Scientist: The target is a bacterial peroxiredoxin family protein: MSDRVSTPDNRVVVFLHSGEYDRVHQGLSIAAAATAAGRRVEVYLFWWALERFLLDRLDEPDFAGREDVADRFEARGMPTVRALLEHVRDSGLGTVAGCTGSLGALGSESKAGDSGIDVWLGWSAILQRTAGVADRFYL

The starting minibinder is: SVRRFFDHAIVRLHIAPRNEEVQREILEAFKKLYEEVKNDPEKLKEFKKYLKIFYEQLAYQLSEEVRKKLEEFVKEVVN

Here is the predicted structure of the unmutated complex.
Amino acid sequence: MSDRVSTPDNRVVVFLHSGEYDRVHQGLSIAAAATAAGRRVEVYLFWWALERFLLDRLDEPDFAGREDVADRFEARGMPTVRALLEHVRDSGLGTVAGCTGSLGALGSESKAGDSGIDVWLGWSAILQRTAGVADRFYL
Amino acid sequence: SVRRFFDHAIVRLHIAPRNEEVQREILEAFKKLYEEVKNDPEKLKEFKKYLKIFYEQLAYQLSEEVRKKLEEFVKEVVN
């Protein structure tokens, strides 16, 4: 039998639902940290997080009502969501999946091809694929 | 590509800011990239721009040893 029997599945799963820049940033920061630790990471995009990706709103923090935080974010040299995403992708350890149910609910099927999303899965497939993963994060 | 290289360095620092070995690796990576671009005027201009931004915004997060070495490198390359 393969050596995988003695090594538990230690991939990290990040479910991104919220479209707020800080929440997407937090989820991708976790993903980047996972890749730095040599762990595979799967990022699943739902609803408003998916929409942010489809609209390509990855470069500028847009904290509604908290522009002071946005200015400090950039001034402190924080990476953008795009920089985090690029890091995760370039590691070879990250997969970004989009929820087809969310895509349909948003009416955004025409944007899917240009989104940079690696794979499209429905809720049932996502549930089955992530069964038993210990390190799962919901944002 | 020069922008993307610096973006990766920023992410590495972001996820492990107190890790001095990572900081040294980042500095060595900057020096290596400089050698690759120094004879290409357009890329060198872009390199100097991003190196200066990195130093101005992120040097405070570095250990004293790495920060001093980065400062020396910036003076050699930018000034």
């Amino acid at each position: 039998m393969s050596d995988r029997v003695s090594t538990p599945d230690n991939r990290v799963v990040v479910f991104l639902h919220s479209g707020e820049y800080d929440r997407v940033h937090q989820g991708l920061s976790i993903a980047a940290a996972a890749t730095a630790a040599g762990r595979r990471v799967e990022v699943y995009l739902f609803w408003w997080a998916l929409e942010r990706f489809l609209l390509d709103r990855l470069d500028e923090p847009d904290f509604a009502g908290r522009e002071d935080v946005a200015d400090r974010f950039e001034a402190r040299g924080m990476p953008t969501v795009r920089a985090l995403l690029e890091h995760v992708r370039d590691s070879g350890l990250g997969t970004v999946a989009g929820c087809t149910g969310s895509l349909g609910a948003l009416g955004s099927e025409s944007k899917a091809g240009d989104s940079g999303i690696d794979v499209w899965l429905g809720w049932s497939a996502i549930l089955q694929r992530t069964a038993g993963v210990a390190d799962r994060f919901y944002l | 590509s020069v922008r993307r290289f610096f973006d990766h360095a920023i992410v590495r620092l972001h996820i492990a800011p107190r890790n001095e070995e990572v900081q040294r690796e980042i500095l060595e990576a900057f020096k290596k990239l400089y050698e690759e671009v120094k004879n290409d005027p357009e890329k060198l201009k872009e390199f100097k721009k991003y190196l200066k931004i990195f130093y101005e915004q992120l040097a405070y997060q570095l250990s004293e040893e790495v920060r001093k070495k980065l400062e020396e490198f910036v003076k050699e390359v930018v000034n």

Colleague: All structures and binding outcomes here are computational estimates, and none has been measured.

Scientist: The first mutant carries I10V and V11I in binder helix 1. I10 rests on target P79, and V11 sits against target P79, A83, L84 and H87. What happens?

Colleague: Predicted binding is about the same, so the starting design stays. Both side chains keep their partners, suggesting room for small aliphatic changes, although the binder shifts and its R3 and R4 lose their salt bridges.

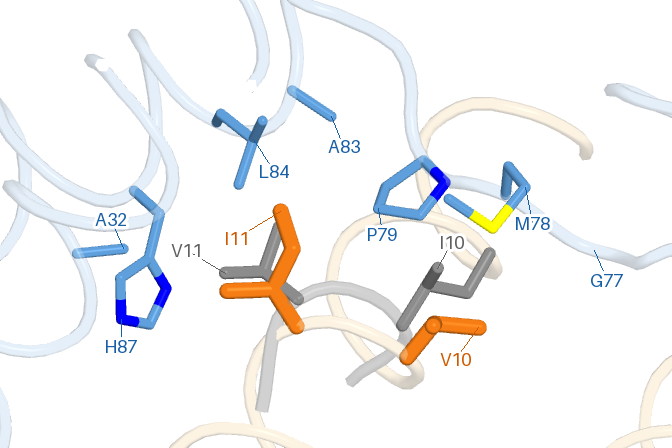
I10V and V11I near target P79, A83, L84 and H87, with old side chains gray, new ones orange and target residues blue. The close-ups each come from a single predicted structure, whose polar contacts are dashed; the text goes by what most predictions agree on, which may be fewer bonds.

Scientist: What about I15F with Y60D? I15 touches target A32 and A33, while Y60, in helix 3, grazes target R76.

Colleague: The calculation disfavors them. F15 additionally reaches target A36, L84 and H87, and D60 has no lasting contact. The binder shifts and loses salt bridges, perhaps to accommodate the ring.

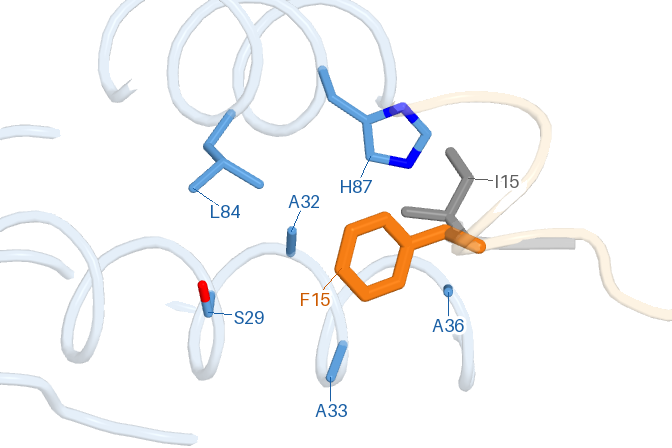
I15F near target A32, A33 and A36, with the old binder overlaid on the new pose.

Scientist: And D7L with Q57Y? D7 lies on target A83, near the similarly charged E86. Q57, in helix 3, skims target E74 through G77.

Colleague: Predicted affinity is far lower. The binder has no reliable placement, so contacts cannot tell us which edit is responsible.

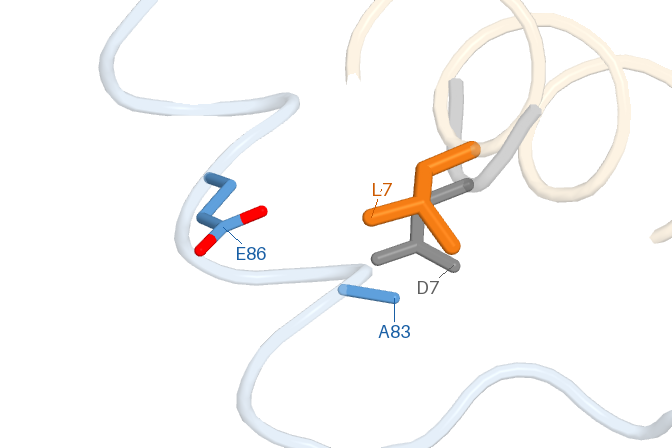
D7L beside target A83 and E86.

Scientist: How do R4E and I15V fare? R4 touches target E86 and forms a salt bridge with target D90; I15 covers target A32 and A33.

Colleague: They are predicted to be very damaging, and the binding arrangement becomes uncertain. Glutamate may be repelled by those target acids, though the smaller valine could also contribute.

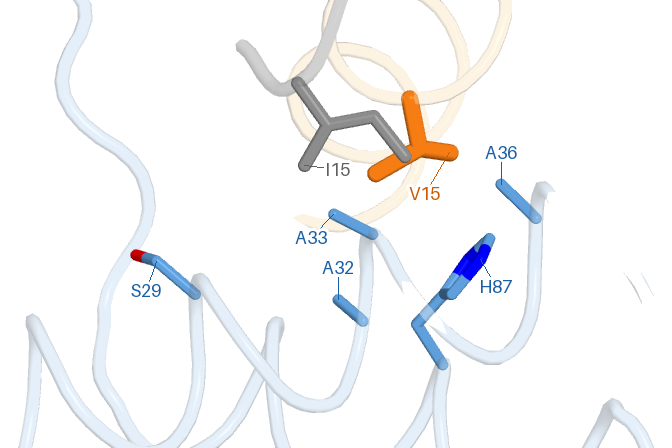
I15V beside target A32 and A33.

Scientist: Suppose V11I, at the target patch around L84, comes with E56D, at a helix 3 position without a stable target contact?

Colleague: Predicted binding is weaker. I11 keeps its partners and D56 gains none, but binder R3, R4 and D7 lose contacts. Since V11I is tolerated alongside I10V, the cause is unclear.

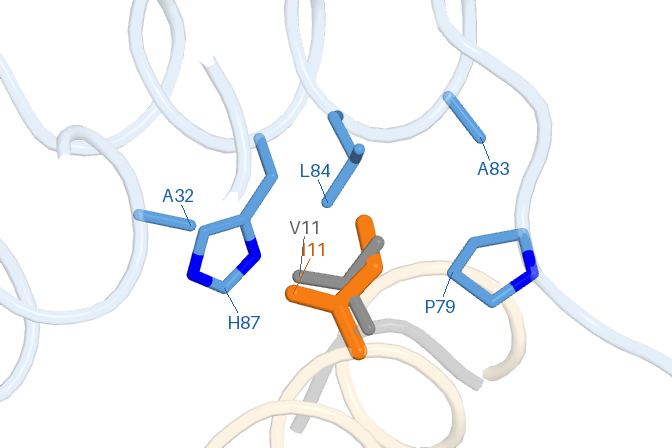
V11I among target P79, A83, L84 and H87.

Scientist: What of R3Q and D7T? R3 forms a salt bridge with target E86, and D7 meets target A83.

Colleague: This mutant is strongly disfavored by the calculation and cannot be placed with confidence. Losing the arginine's charge may matter, but neither edit is isolated.

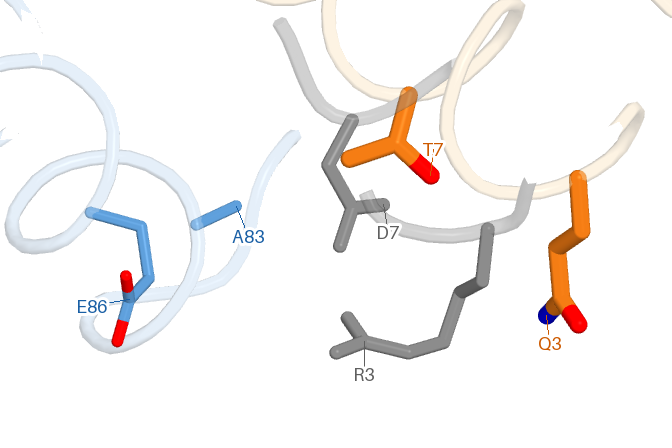
R3Q and D7T near target A83 and E86.

Scientist: In helix 3, Q57 brushes target E74 through G77, and L58 leans on target G77. What do Q57E and L58M do?

Colleague: They are predicted to be tolerated, with no gain to carry forward. E57 grazes target R76 and G77, and M58 still covers that glycine, which probably explains the similar result.

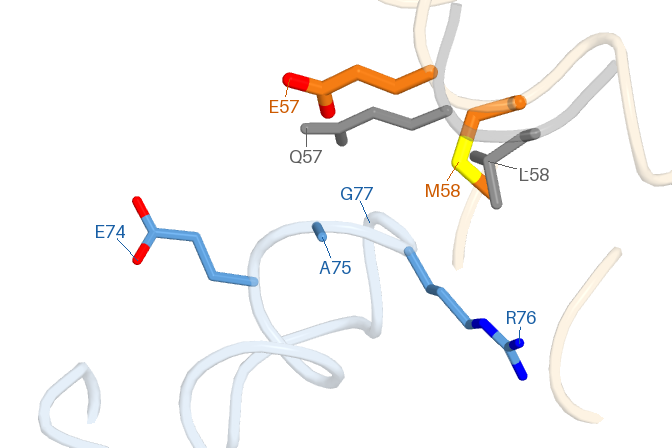
Q57E and L58M along target E74 through G77.

Scientist: And R4E with L58F, changing the arginine at target E86 and D90 and the leucine at target G77?

Colleague: Predicted binding is much weaker, with no dependable pose. Both mutants containing R4E fare this way, which fits charge repulsion without clearing the phenylalanine.

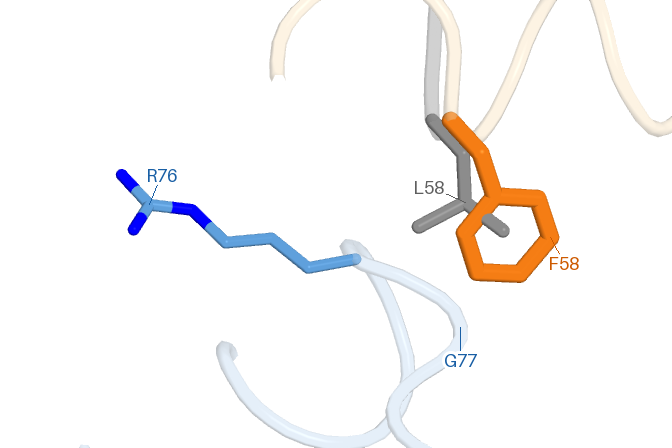
L58F beside target R76 and G77.

Scientist: Next come D7V and H14W. D7 sits by target A83 and E86. H14, also in helix 1, hydrogen-bonds to target S29 and touches target P79.

Colleague: Predicted affinity is higher, making this the best design so far. W14 keeps the histidine's contacts and adds target H25 and M78. V7 stays on target A83, and binder R4 gains a salt bridge to target E86. The larger ring probably buries more surface while valine removes a repulsion, but their shares cannot be separated.

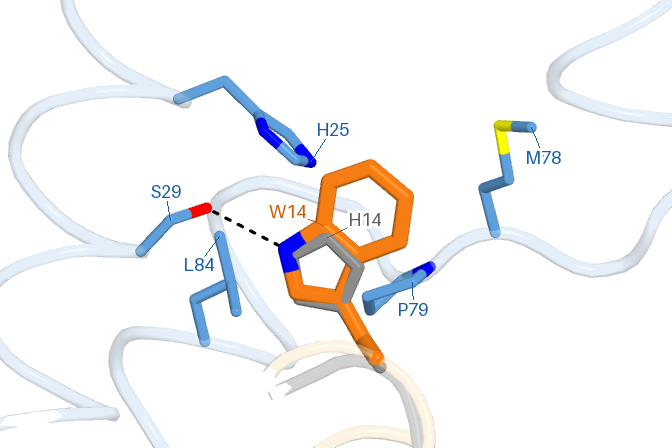
H14W among target H25, S29, M78 and P79.

Scientist: On that new background, what about R3S and Q57Y? R3 pairs with target E86, and Q57 lightly meets target E74 through G77.

Colleague: The calculation strongly disfavors the pair. S3 has no steady partner and Y57 only grazes target A75 and R76, so apparently nothing replaces the salt bridge.

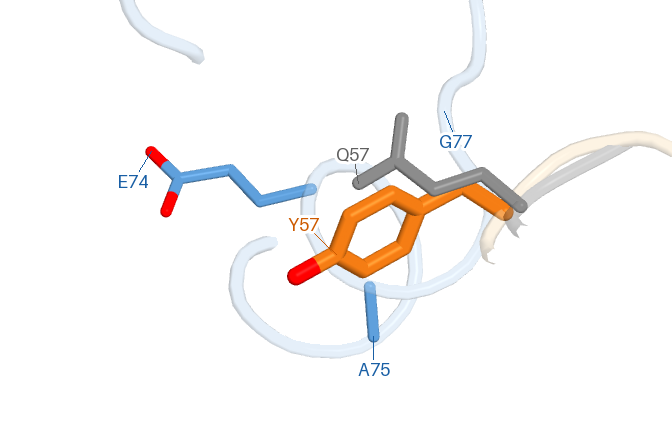
Q57Y near target E74, A75 and G77.

Scientist: And R3H with W14E? R3 reaches target E86, while W14 contacts target H25, S29, M78 and P79.

Colleague: Predicted affinity is much lower, and no trustworthy pose emerges. A carboxylate probably suits the tryptophan's largely nonpolar site poorly, and the arginine is gone too.

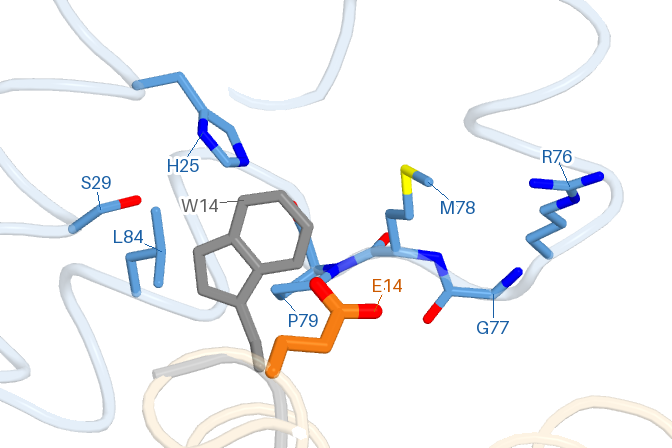
W14E near target H25, S29, M78 and P79, with the mutant overlaid on the earlier pose.

Scientist: What if R3M, again opposite target E86, accompanies H8Y? In helix 1, H8 both lies against and hydrogen-bonds to target H87 and D90.

Colleague: That is predicted to be severely damaging. M3 holds no contact, and Y8 merely rests on target H87. Losing the salt bridge and hydrogen bonds together is the likely cost.

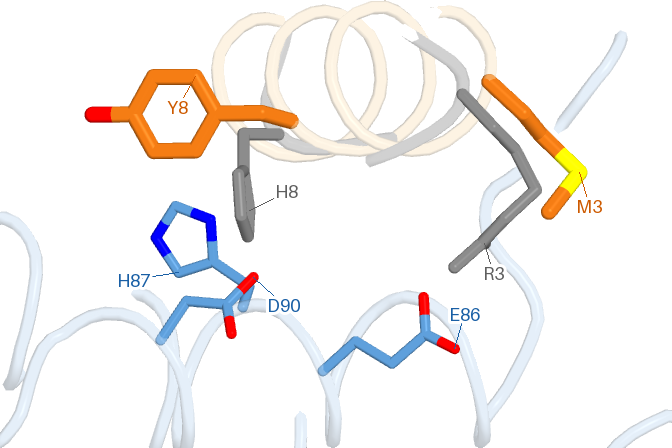
R3M and H8Y opposite target E86, H87 and D90.

Scientist: How about R4F and Q57Y? R4 now bridges to target E86 and D90, while Q57 skims target E74 through G77.

Colleague: Predicted binding is far weaker. F4 touches target D90 but cannot pair with its charge, a plausible penalty, and Y57 just brushes target A75 and R76.

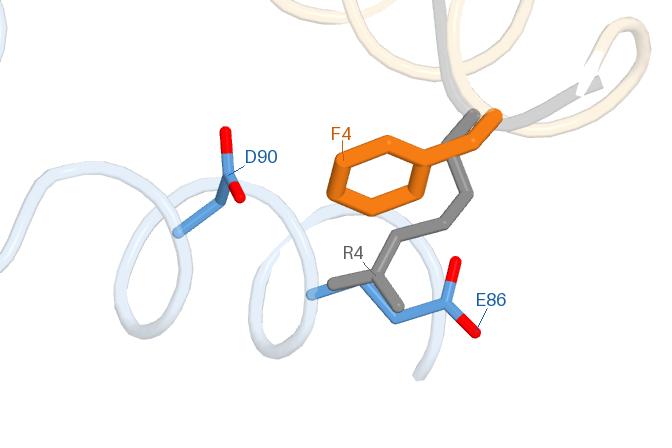
R4F beside target E86 and D90.

Scientist: Take R4T with V11T. R4 faces those same acids, and V11 nestles against target A83, L84 and H87.

Colleague: The calculation heavily disfavors this mutant and leaves its placement unresolved. Threonine resembles valine in shape, but burying its hydroxyl may add to the cost of losing arginine.

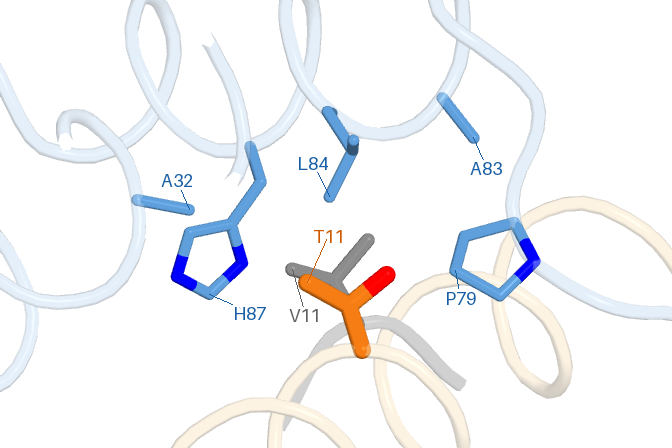
V11T among target A83, L84 and H87.

Scientist: What about I10M, where isoleucine meets target P79, plus V11M at the patch around target L84?

Colleague: Predicted affinity is far lower, with no clear binding arrangement. Methionine is still hydrophobic, so its length or flexibility may be the problem at either site.

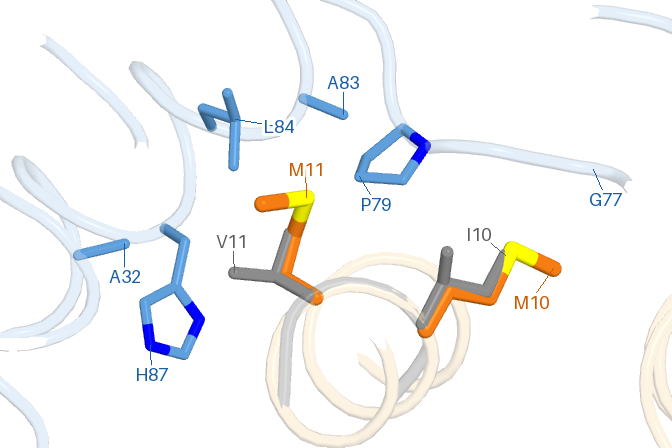
I10M and V11M near target P79, A83 and L84, with the mutant overlaid on the earlier pose.

Scientist: And R3E with R4F, replacing the arginines that pair with target E86 and D90?

Colleague: Predicted binding is weaker. E3 finds no stable partner and F4 scarcely reaches target E86, consistent with lost charge attraction. The contacts don't explain why this is milder than other arginine replacements.

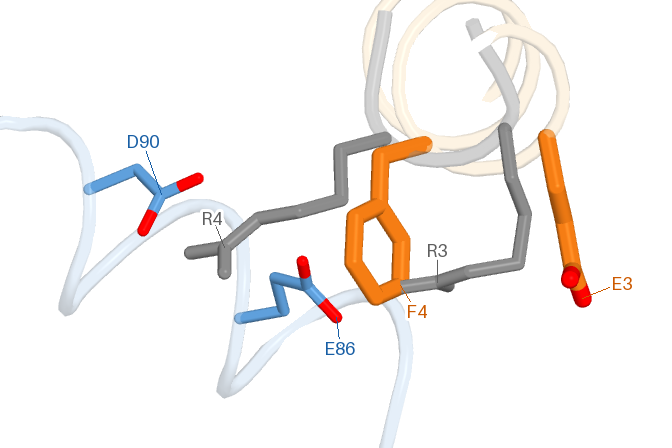
R3E and R4F opposite target E86 and D90.

Scientist: What happens with R3Y and H8T, given that R3 pairs with target E86 and H8 bonds to target H87 and D90?

Colleague: They are predicted to be highly damaging. Y3 only grazes target E86, as T8 does target H87, so neither seems to replace the polar interactions.

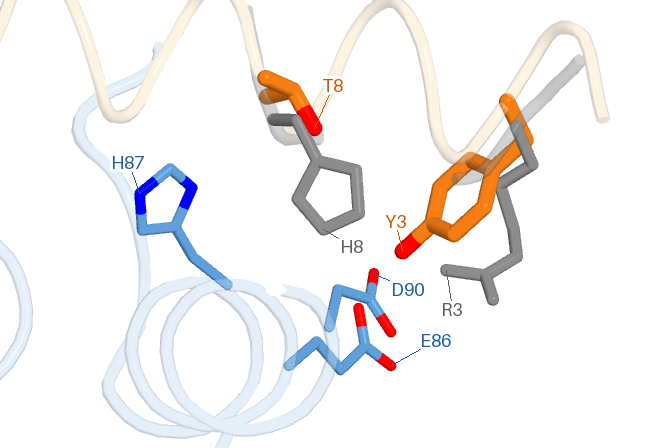
R3Y and H8T near target E86, H87 and D90.

Scientist: Consider A16L and Q57K. A16 is in a binder loop with no regular target contact, and Q57 brushes target E74 through G77.

Colleague: The calculation favors this mutant, which becomes the best design so far. K57 forms a salt bridge with target E74, hydrogen-bonds to its backbone and rests on target G77. L16 has no steady contact, so lysine is the likelier contributor, though it is not isolated.

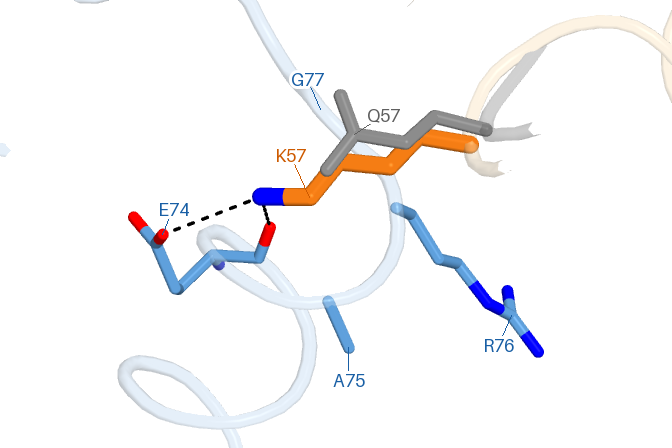
Q57K along target E74 through G77.

Scientist: From there, what about H8Y and K57V? H8 bonds to target H87 and D90, and K57 to target E74.

Colleague: Predicted affinity is lower. Y8 lies on target H87 without the hydrogen bonds, and V57 only skims target E74 through G77. Binder R12 and Y60 gain contacts with target H87 and R76 respectively, apparently too little to compensate.

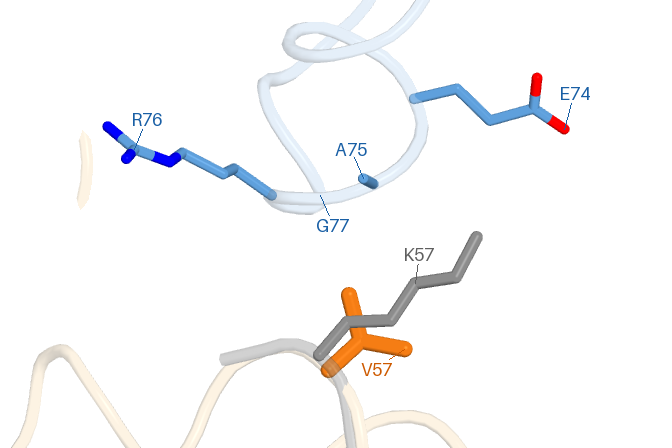
K57V along target E74 through G77.

Scientist: Which design is best overall?

Colleague: The one carrying D7V, H14W, A16L and Q57K, which has a confidently modelled interface and far stronger predicted binding than the start: SVRRFFVHAIVRLWILPRNEEVQREILEAFKKLYEEVKNDPEKLKEFKKYLKIFYEKLAYQLSEEVRKKLEEFVKEVVN

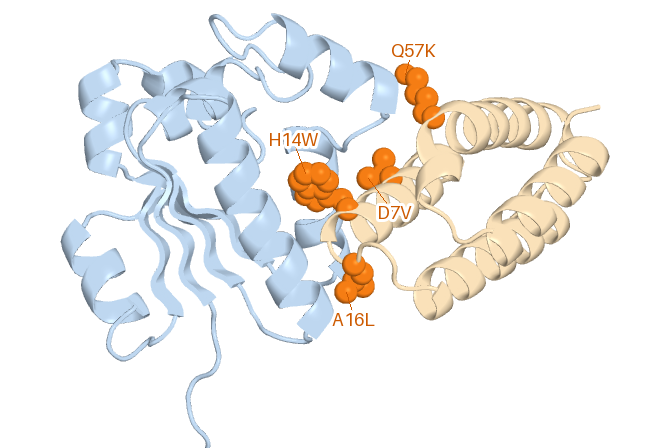
The final complex, with the target pale blue, the binder pale orange and side chains changed from the start as orange spheres.

Scientist: So what does this target want from a binder?

Colleague: Along binder helix 1, the predictions favor arginines at 3 and 4 facing target E86 and D90, and a histidine at 8 hydrogen-bonding to target H87 and D90. They favor compact aliphatic side chains at 7, 10, 11 and 15, against target P79, A83, L84, A32 and A33. Tryptophan at 14 covers target H25 and P79 while bonding to target S29. From helix 3, lysine at 57 pairs with target E74, leucine or methionine at 58 covers target G77, and tyrosine at 60 meets target R76.

Because the edits come in pairs, single-residue lessons remain inferences. Still, the calculation disfavors mutants that replace binder R3, R4 or H8, put an acid at 14 or tyrosine at 57, or bring methionine, threonine or phenylalanine into the aliphatic patch formed by 10, 11 and 15.